User: I'm looking at a nanobody designed against thioredoxin from Pseudomonadota.

Target: MADEIVLHVTEANYEDTVVKCDKPVLLAIGAPWCIDCKRIEPMFMEYAQKYHDKIQFAHCDFDTEAGLNTKFRVRHIPTLLLIRKGEILDTLVEPKKVEAFDEFVQKALKEI

Starting design: EVQLVESGGGVVQPGGSLRLSCAASGFTVSGSSNYWYRQAAGIERELIASINIDGIIRYVDSVKGRFTISRDNSENTMYLQMNSLRAEDTGLYYCAAMVPRGSSSELYWGQGTLVTVSS

Predicted complex (target, then binder):
Amino acid sequence: MADEIVLHVTEANYEDTVVKCDKPVLLAIGAPWCIDCKRIEPMFMEYAQKYHDKIQFAHCDFDTEAGLNTKFRVRHIPTLLLIRKGEILDTLVEPKKVEAFDEFVQKALKEI
Amino acid sequence: EVQLVESGGGVVQPGGSLRLSCAASGFTVSGSSNYWYRQAAGIERELIASINIDGIIRYVDSVKGRFTISRDNSENTMYLQMNSLRAEDTGLYYCAAMVPRGSSSELYWGQGTLVTVSS
């Protein structure tokens, strides 16, 4: 119903939803059992609501999307990736404060 | 200090069985998400089996029905039982764990154990 705002990214749809996206993509890699992932979820959703017309927010499950997790060389969760035209431009590992996440989003806005 | 130590690799004929062990220290296996990966020569490391913190088990299709992941909390060890082995199962087998530690979760790897399936 509201899935359009935050996309669920898998190995199968990565090319079409992320690589071919005409907006910067902010991809969060996490897992449903991860307490730190749950902690940032309200902040992630708040920014997604505010900026969805300019940035594509997405999430990817660490446990199920092994090919993507290997490609991204993920060592910590949550990990956020800024992707534009299929290239990873920046990584934010385990954000603890809204200020770090806000700066990451501002960086994504510069890639429109 | 987190350590994962694999053992149980070796040479086996097609159709044979091996049991791999991964002894953990510095964390409890039941408090982490646990994985087995393998790497054949010239190929990227691939996930083949997992058991997450909630106990949900997953396998890739190529091993489903032949391999069984498990863990023994009293031994703090995870296992991979490999049956009906084929030549394409040859490779280095790694255990891994995504370990929650305070406000961080980090992926740790073992050193790998070699499995060779040949007649």

How does it sit?

Advisor: Its CDR3 runs along a target loop, with binder S105 and L107 making backbone-to-backbone hydrogen bonds to target I77 and R75. Binder M98 lies against the target's hydrophobic W33, F62 and I77. Binder S33, N52 and I53 also touch that tryptophan, while S33 and Y35 hydrogen-bond to target D63. Numbering is sequential along each chain, with no antibody scheme. All structures here are computer-generated, and the effects on binding are predicted from them, not measured.

User: What does S105->L do to the nanobody?

Advisor: The predicted effect is strongly negative. S105 rests against target I77 and has backbone hydrogen bonds with H76, I77 and E94. The mutant cannot be placed reliably, perhaps because leucine is too bulky where the chains run so close.

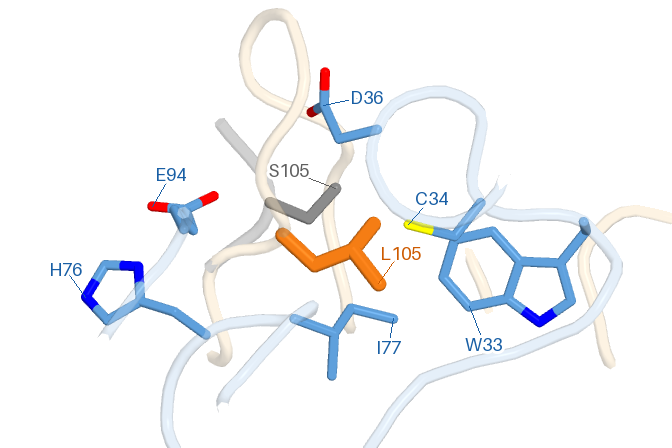
Binder S105->L is overlaid on the earlier pose near target H76, I77 and E94, with the old side chain gray, the new one orange and target residues blue. The close-ups each come from a single predicted structure, whose polar contacts are dashed; some don't hold up in repeat predictions, and the text doesn't count them.

User: And S103->G, in the same loop?

Advisor: This has a large positive predicted effect, making it the best design so far. Serine's backbone hydrogen bond to target K96 gives way to light contacts with D36, R39, P78 and E94. Binder S104 now nestles against E94, while S105 loses its bond to that residue. Glycine's flexibility may let the loop settle more comfortably.

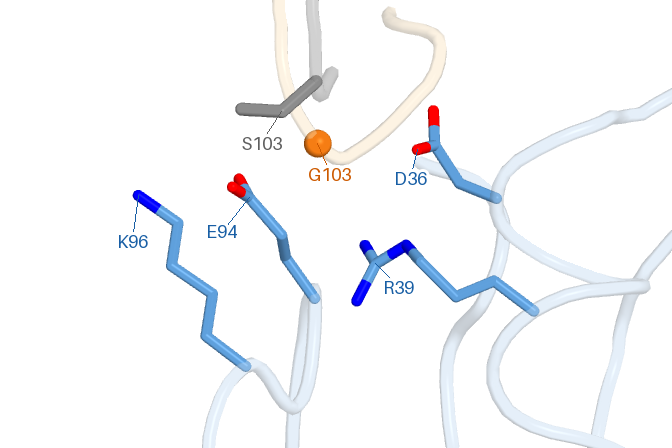
Binder S103->G is shown with target D36, R39, E94 and K96.

User: Keeping G103, what about I53->V in CDR2?

Advisor: The prediction is essentially neutral, so I53 stays. Both side chains lie against target W33, suggesting that isoleucine's extra carbon adds little.

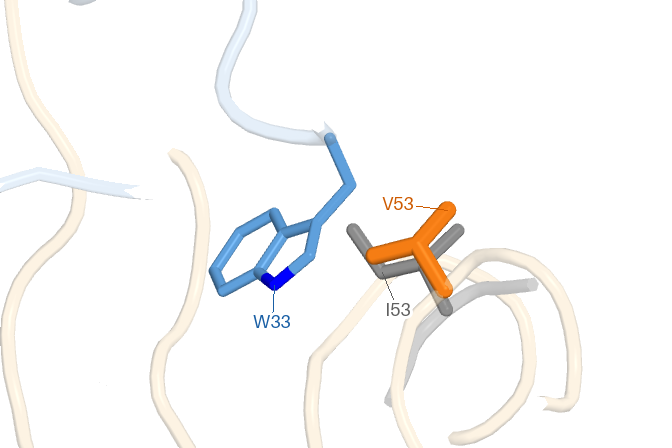
Binder I53->V appears beside target W33.

User: How does S104->P fare?

Advisor: Its predicted effect is negative. Serine hydrogen-bonds to target E94 and, through its backbone, to D36. Proline touches target H76, V93 and E94 but makes neither bond. With no hydroxyl or backbone NH, it probably suits these acidic neighbours less well.

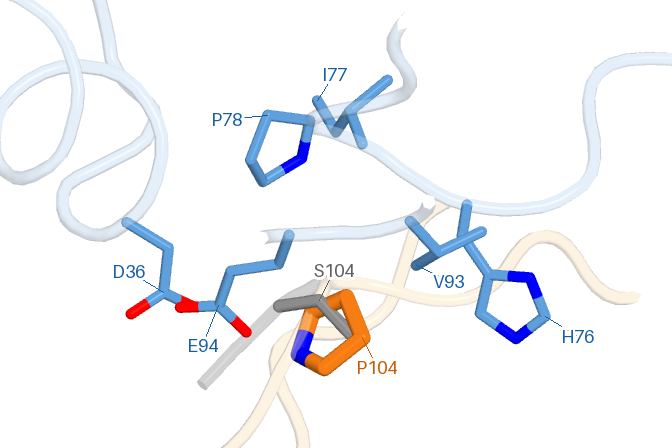
Binder S104->P is drawn among target D36, H76, V93 and E94.

User: What about S33->Y + N52->F, in CDR1 and CDR2?

Advisor: Together they have a strongly negative predicted effect. Both original residues touch target W33, and the mutant has no dependable pose. Two aromatic rings may crowd the tryptophan, though their separate contributions are unknown.

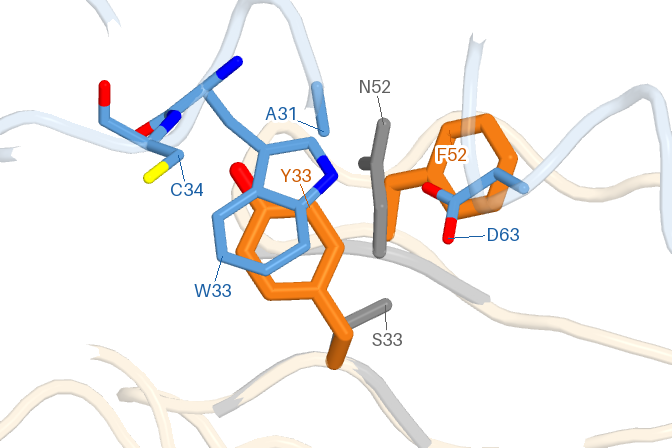
Binder S33->Y + N52->F is superimposed on the earlier pose near target W33 and D63.

User: And S33->I + S104->Y?

Advisor: The prediction is sharply negative. Binder S33 touches target W33, and S104 bonds to D36 and E94, but where their replacements would sit is uncertain. Either larger side chain could be responsible.

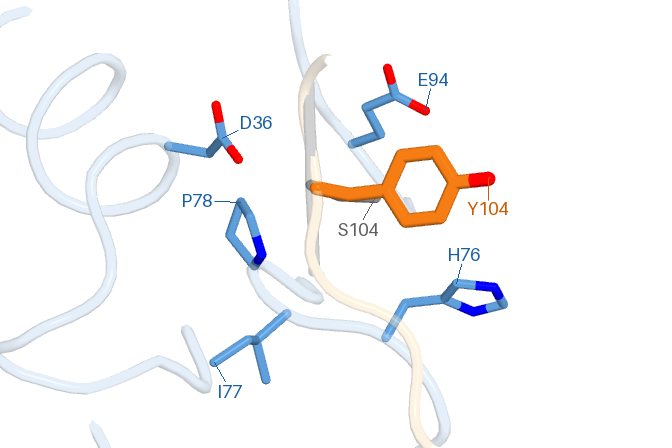
The binder's S104->Y substitution is shown with target D36, H76 and E94.

User: What happens with E106->Y in CDR3?

Advisor: It comes out negative in the prediction. Tyrosine leans on target H76 just as glutamate does, and binder S104 even gains a hydrogen bond to the backbone of target I77. The contacts don't explain the decline.

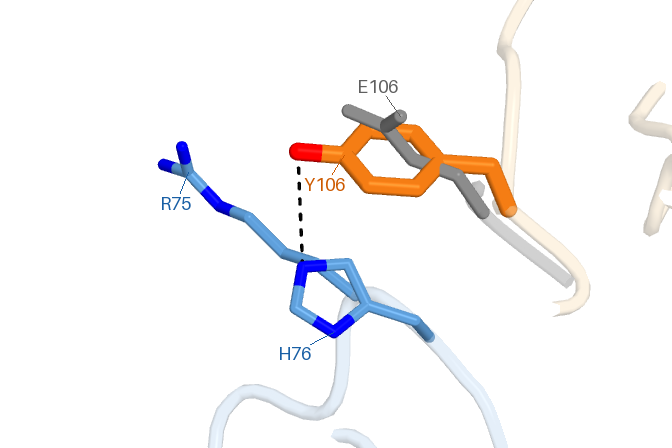
Binder E106->Y appears next to target R75 and H76.

User: What about S33->R by itself?

Advisor: A large negative effect is predicted. Serine sits against target W33, whereas the arginine mutant finds no convincing placement, despite the acidic D63 nearby. Limited room would explain this and fit the paired substitutions involving tyrosine and isoleucine here.

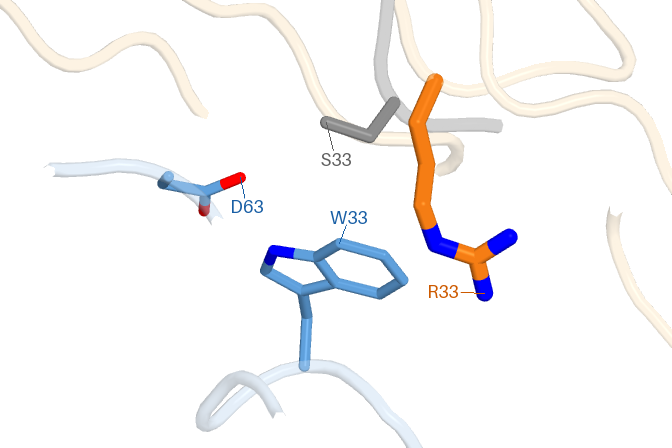
Binder S33->R is shown with target W33 and D63.

User: And G103->P?

Advisor: Here the predicted effect is strongly negative. Glycine brushes target D36, R39, P78 and E94, while proline only grazes D36 and K96. Since glycine also outdoes serine, backbone freedom probably matters more here than side-chain contact.

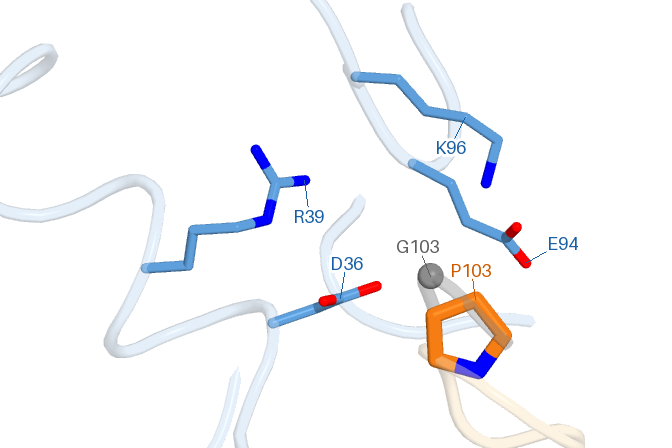
Binder G103->P is drawn near target D36, R39, E94 and K96.

User: How about M98->F?

Advisor: That substitution is heavily negative in the prediction. Methionine fits against target W33, F62 and I77, and no reliable arrangement emerges with phenylalanine. A flexible chain may follow this hydrophobic surface in a way a rigid ring cannot.

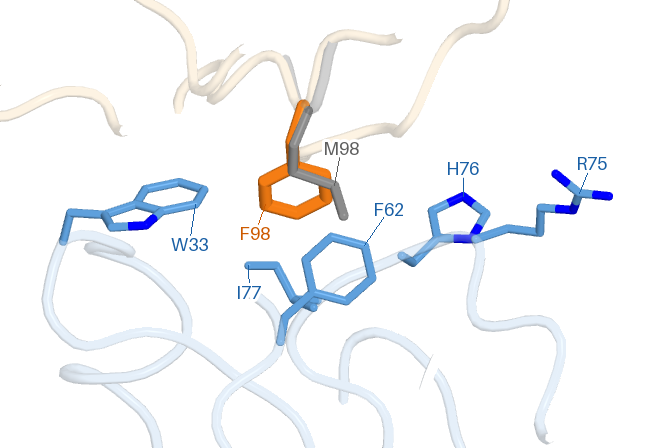
Binder M98->F is laid over the earlier pose beside target W33, F62 and I77.

User: What does R58->E do in CDR2?

Advisor: It has a large negative predicted effect. Arginine rests on target T64, but glutamate keeps no lasting contact. It is shorter, and its negative charge may be repelled by nearby target D63.

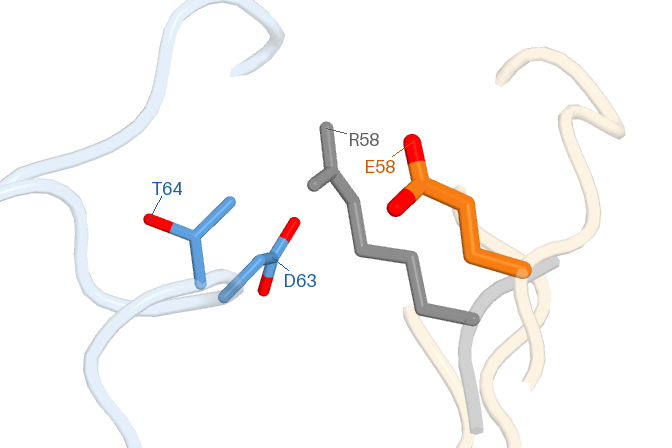
Binder R58->E appears with target D63 and T64.

User: And S105->G?

Advisor: The predicted effect is positive, and this mutant becomes the best design so far. The backbone bond to target I77 survives, while contacts change elsewhere. Binder S33 trades its contact with target W33 for a hydrogen bond to D63. Binder Y35 leaves D63 for A66, and framework Y37 bonds to the backbone of that alanine. Removing the side chain may let the nanobody settle toward this target helix.

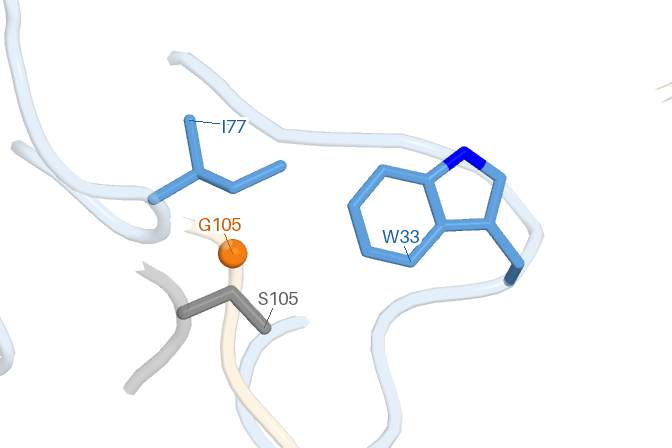
Binder S105->G is shown beside target W33 and I77.

User: With both glycines in place, what about M98->W + E106->K?

Advisor: The pair's predicted effect is strongly negative. M98 contacts target W33, F62 and I77, and E106 contacts H76, but the mutant's placement is unresolved. Crowding by tryptophan would echo the phenylalanine result, although the charge reversal could also contribute.

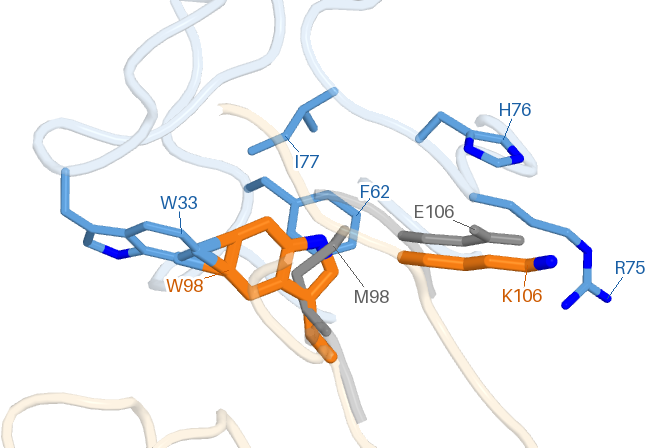
Binder M98->W + E106->K is drawn with target W33, F62, H76 and I77.

User: How does G105->I compare?

Advisor: Its effect is predicted to be very negative. Isoleucine keeps the backbone bond to target I77, adds one to E94, and touches W33, C34, D36 and I77. However, the pose shifts. Binder S33 regains target W33 and Y35 regains D63, while Y35, Y37 and L47 lose contacts with target A66 and G67. Bulk here seems to pull the nanobody off the helix, outweighing the added local contacts.

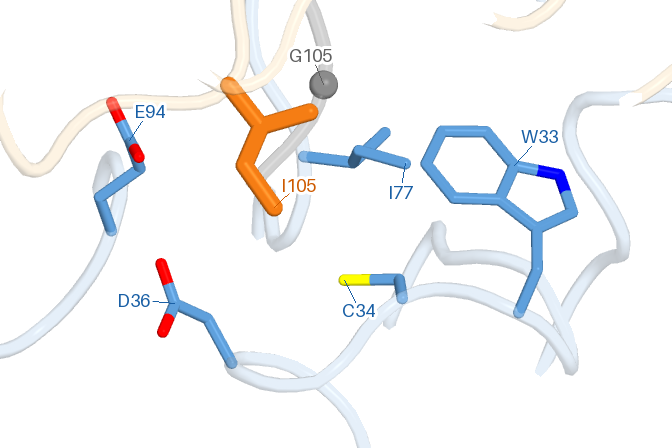
Binder G105->I appears among target W33, C34, D36, I77 and E94.

User: And N52->T + I56->T in CDR2?

Advisor: A positive effect is predicted, so both join the best design so far. T52 touches target D63 as asparagine does, and position 56 has no persistent target contact either way. The contacts don't account for the gain, and neither substitution can be credited alone.

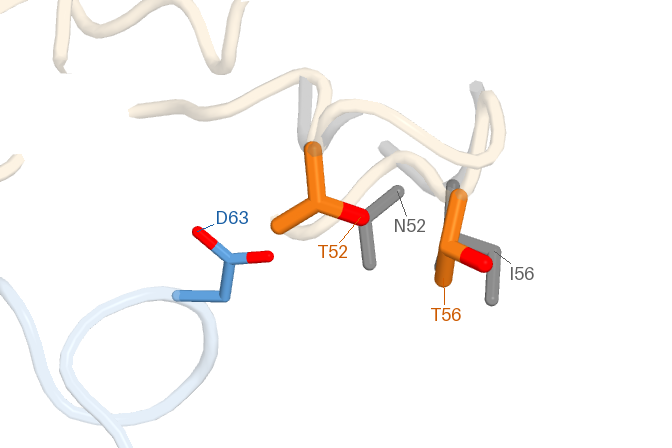
Binder N52->T + I56->T is shown with target D63.

User: What about T52->K + L107->D?

Advisor: This mutant's predicted effect is strongly negative. T52 touches target D63, while L107 lies against F62 and R75 and pairs with the R75 backbone. No trustworthy pose remains after the change. Putting a charge against F62 could be costly, but so could lysine's length at 52.

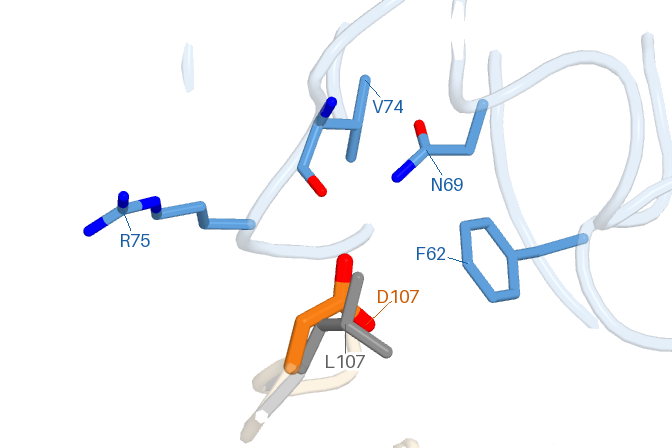
The binder's L107->D substitution is overlaid on the earlier pose near target F62, V74 and R75.

User: Which design is best overall?

Advisor: The one carrying N52->T + I56->T + S103->G + S105->G. Relative to the start, the predicted effect is strongly positive, and the interface is modelled with confidence.

Its sequence: EVQLVESGGGVVQPGGSLRLSCAASGFTVSGSSNYWYRQAAGIERELIASITIDGTIRYVDSVKGRFTISRDNSENTMYLQMNSLRAEDTGLYYCAAMVPRGGSGELYWGQGTLVTVSS

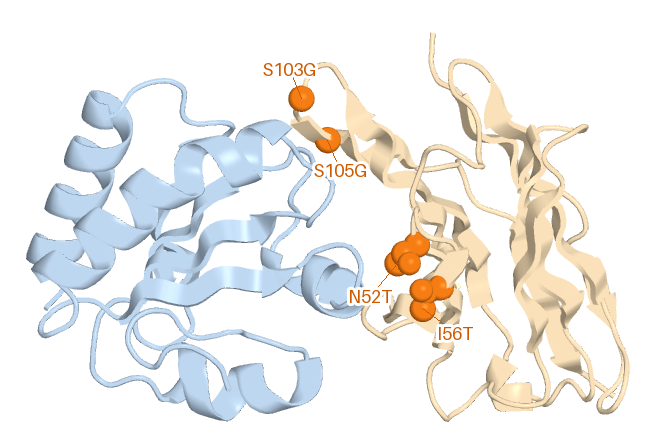
The whole final complex shows the target in pale blue and the binder in pale orange, with side chains that differ from the start as orange spheres.

User: So what does this target want from a binder?

Advisor: The predictions favor a CDR3 that meets the target through its backbone. In the best design, binder G103 bonds to the main chain of target I35 and D36, G105 to that of I77, and L107 to that of R75. Glycine is preferred at 103 and 105, with serine between them to hydrogen-bond to target E94. Flexible, hydrophobic M98 covers target W33, F62 and I77, with L107 also against F62 and E106 beside H76.

Outside CDR3, they favor small S33 and aromatic Y35, both bonded to target D63 in the final model, along with isoleucine or valine at 53 against target W33 and arginine at 58 against T64. The threonines at 52 and 56 are supported only as a pair. Framework Y37, E44 and L47 meet the target helix spanning A66 to T70.

The predictions argue against bulk at binder 33 or 105, aromatic rings at 98 or 106, proline at 103 or 104, and an acidic residue at 58 or, less certainly, at 107.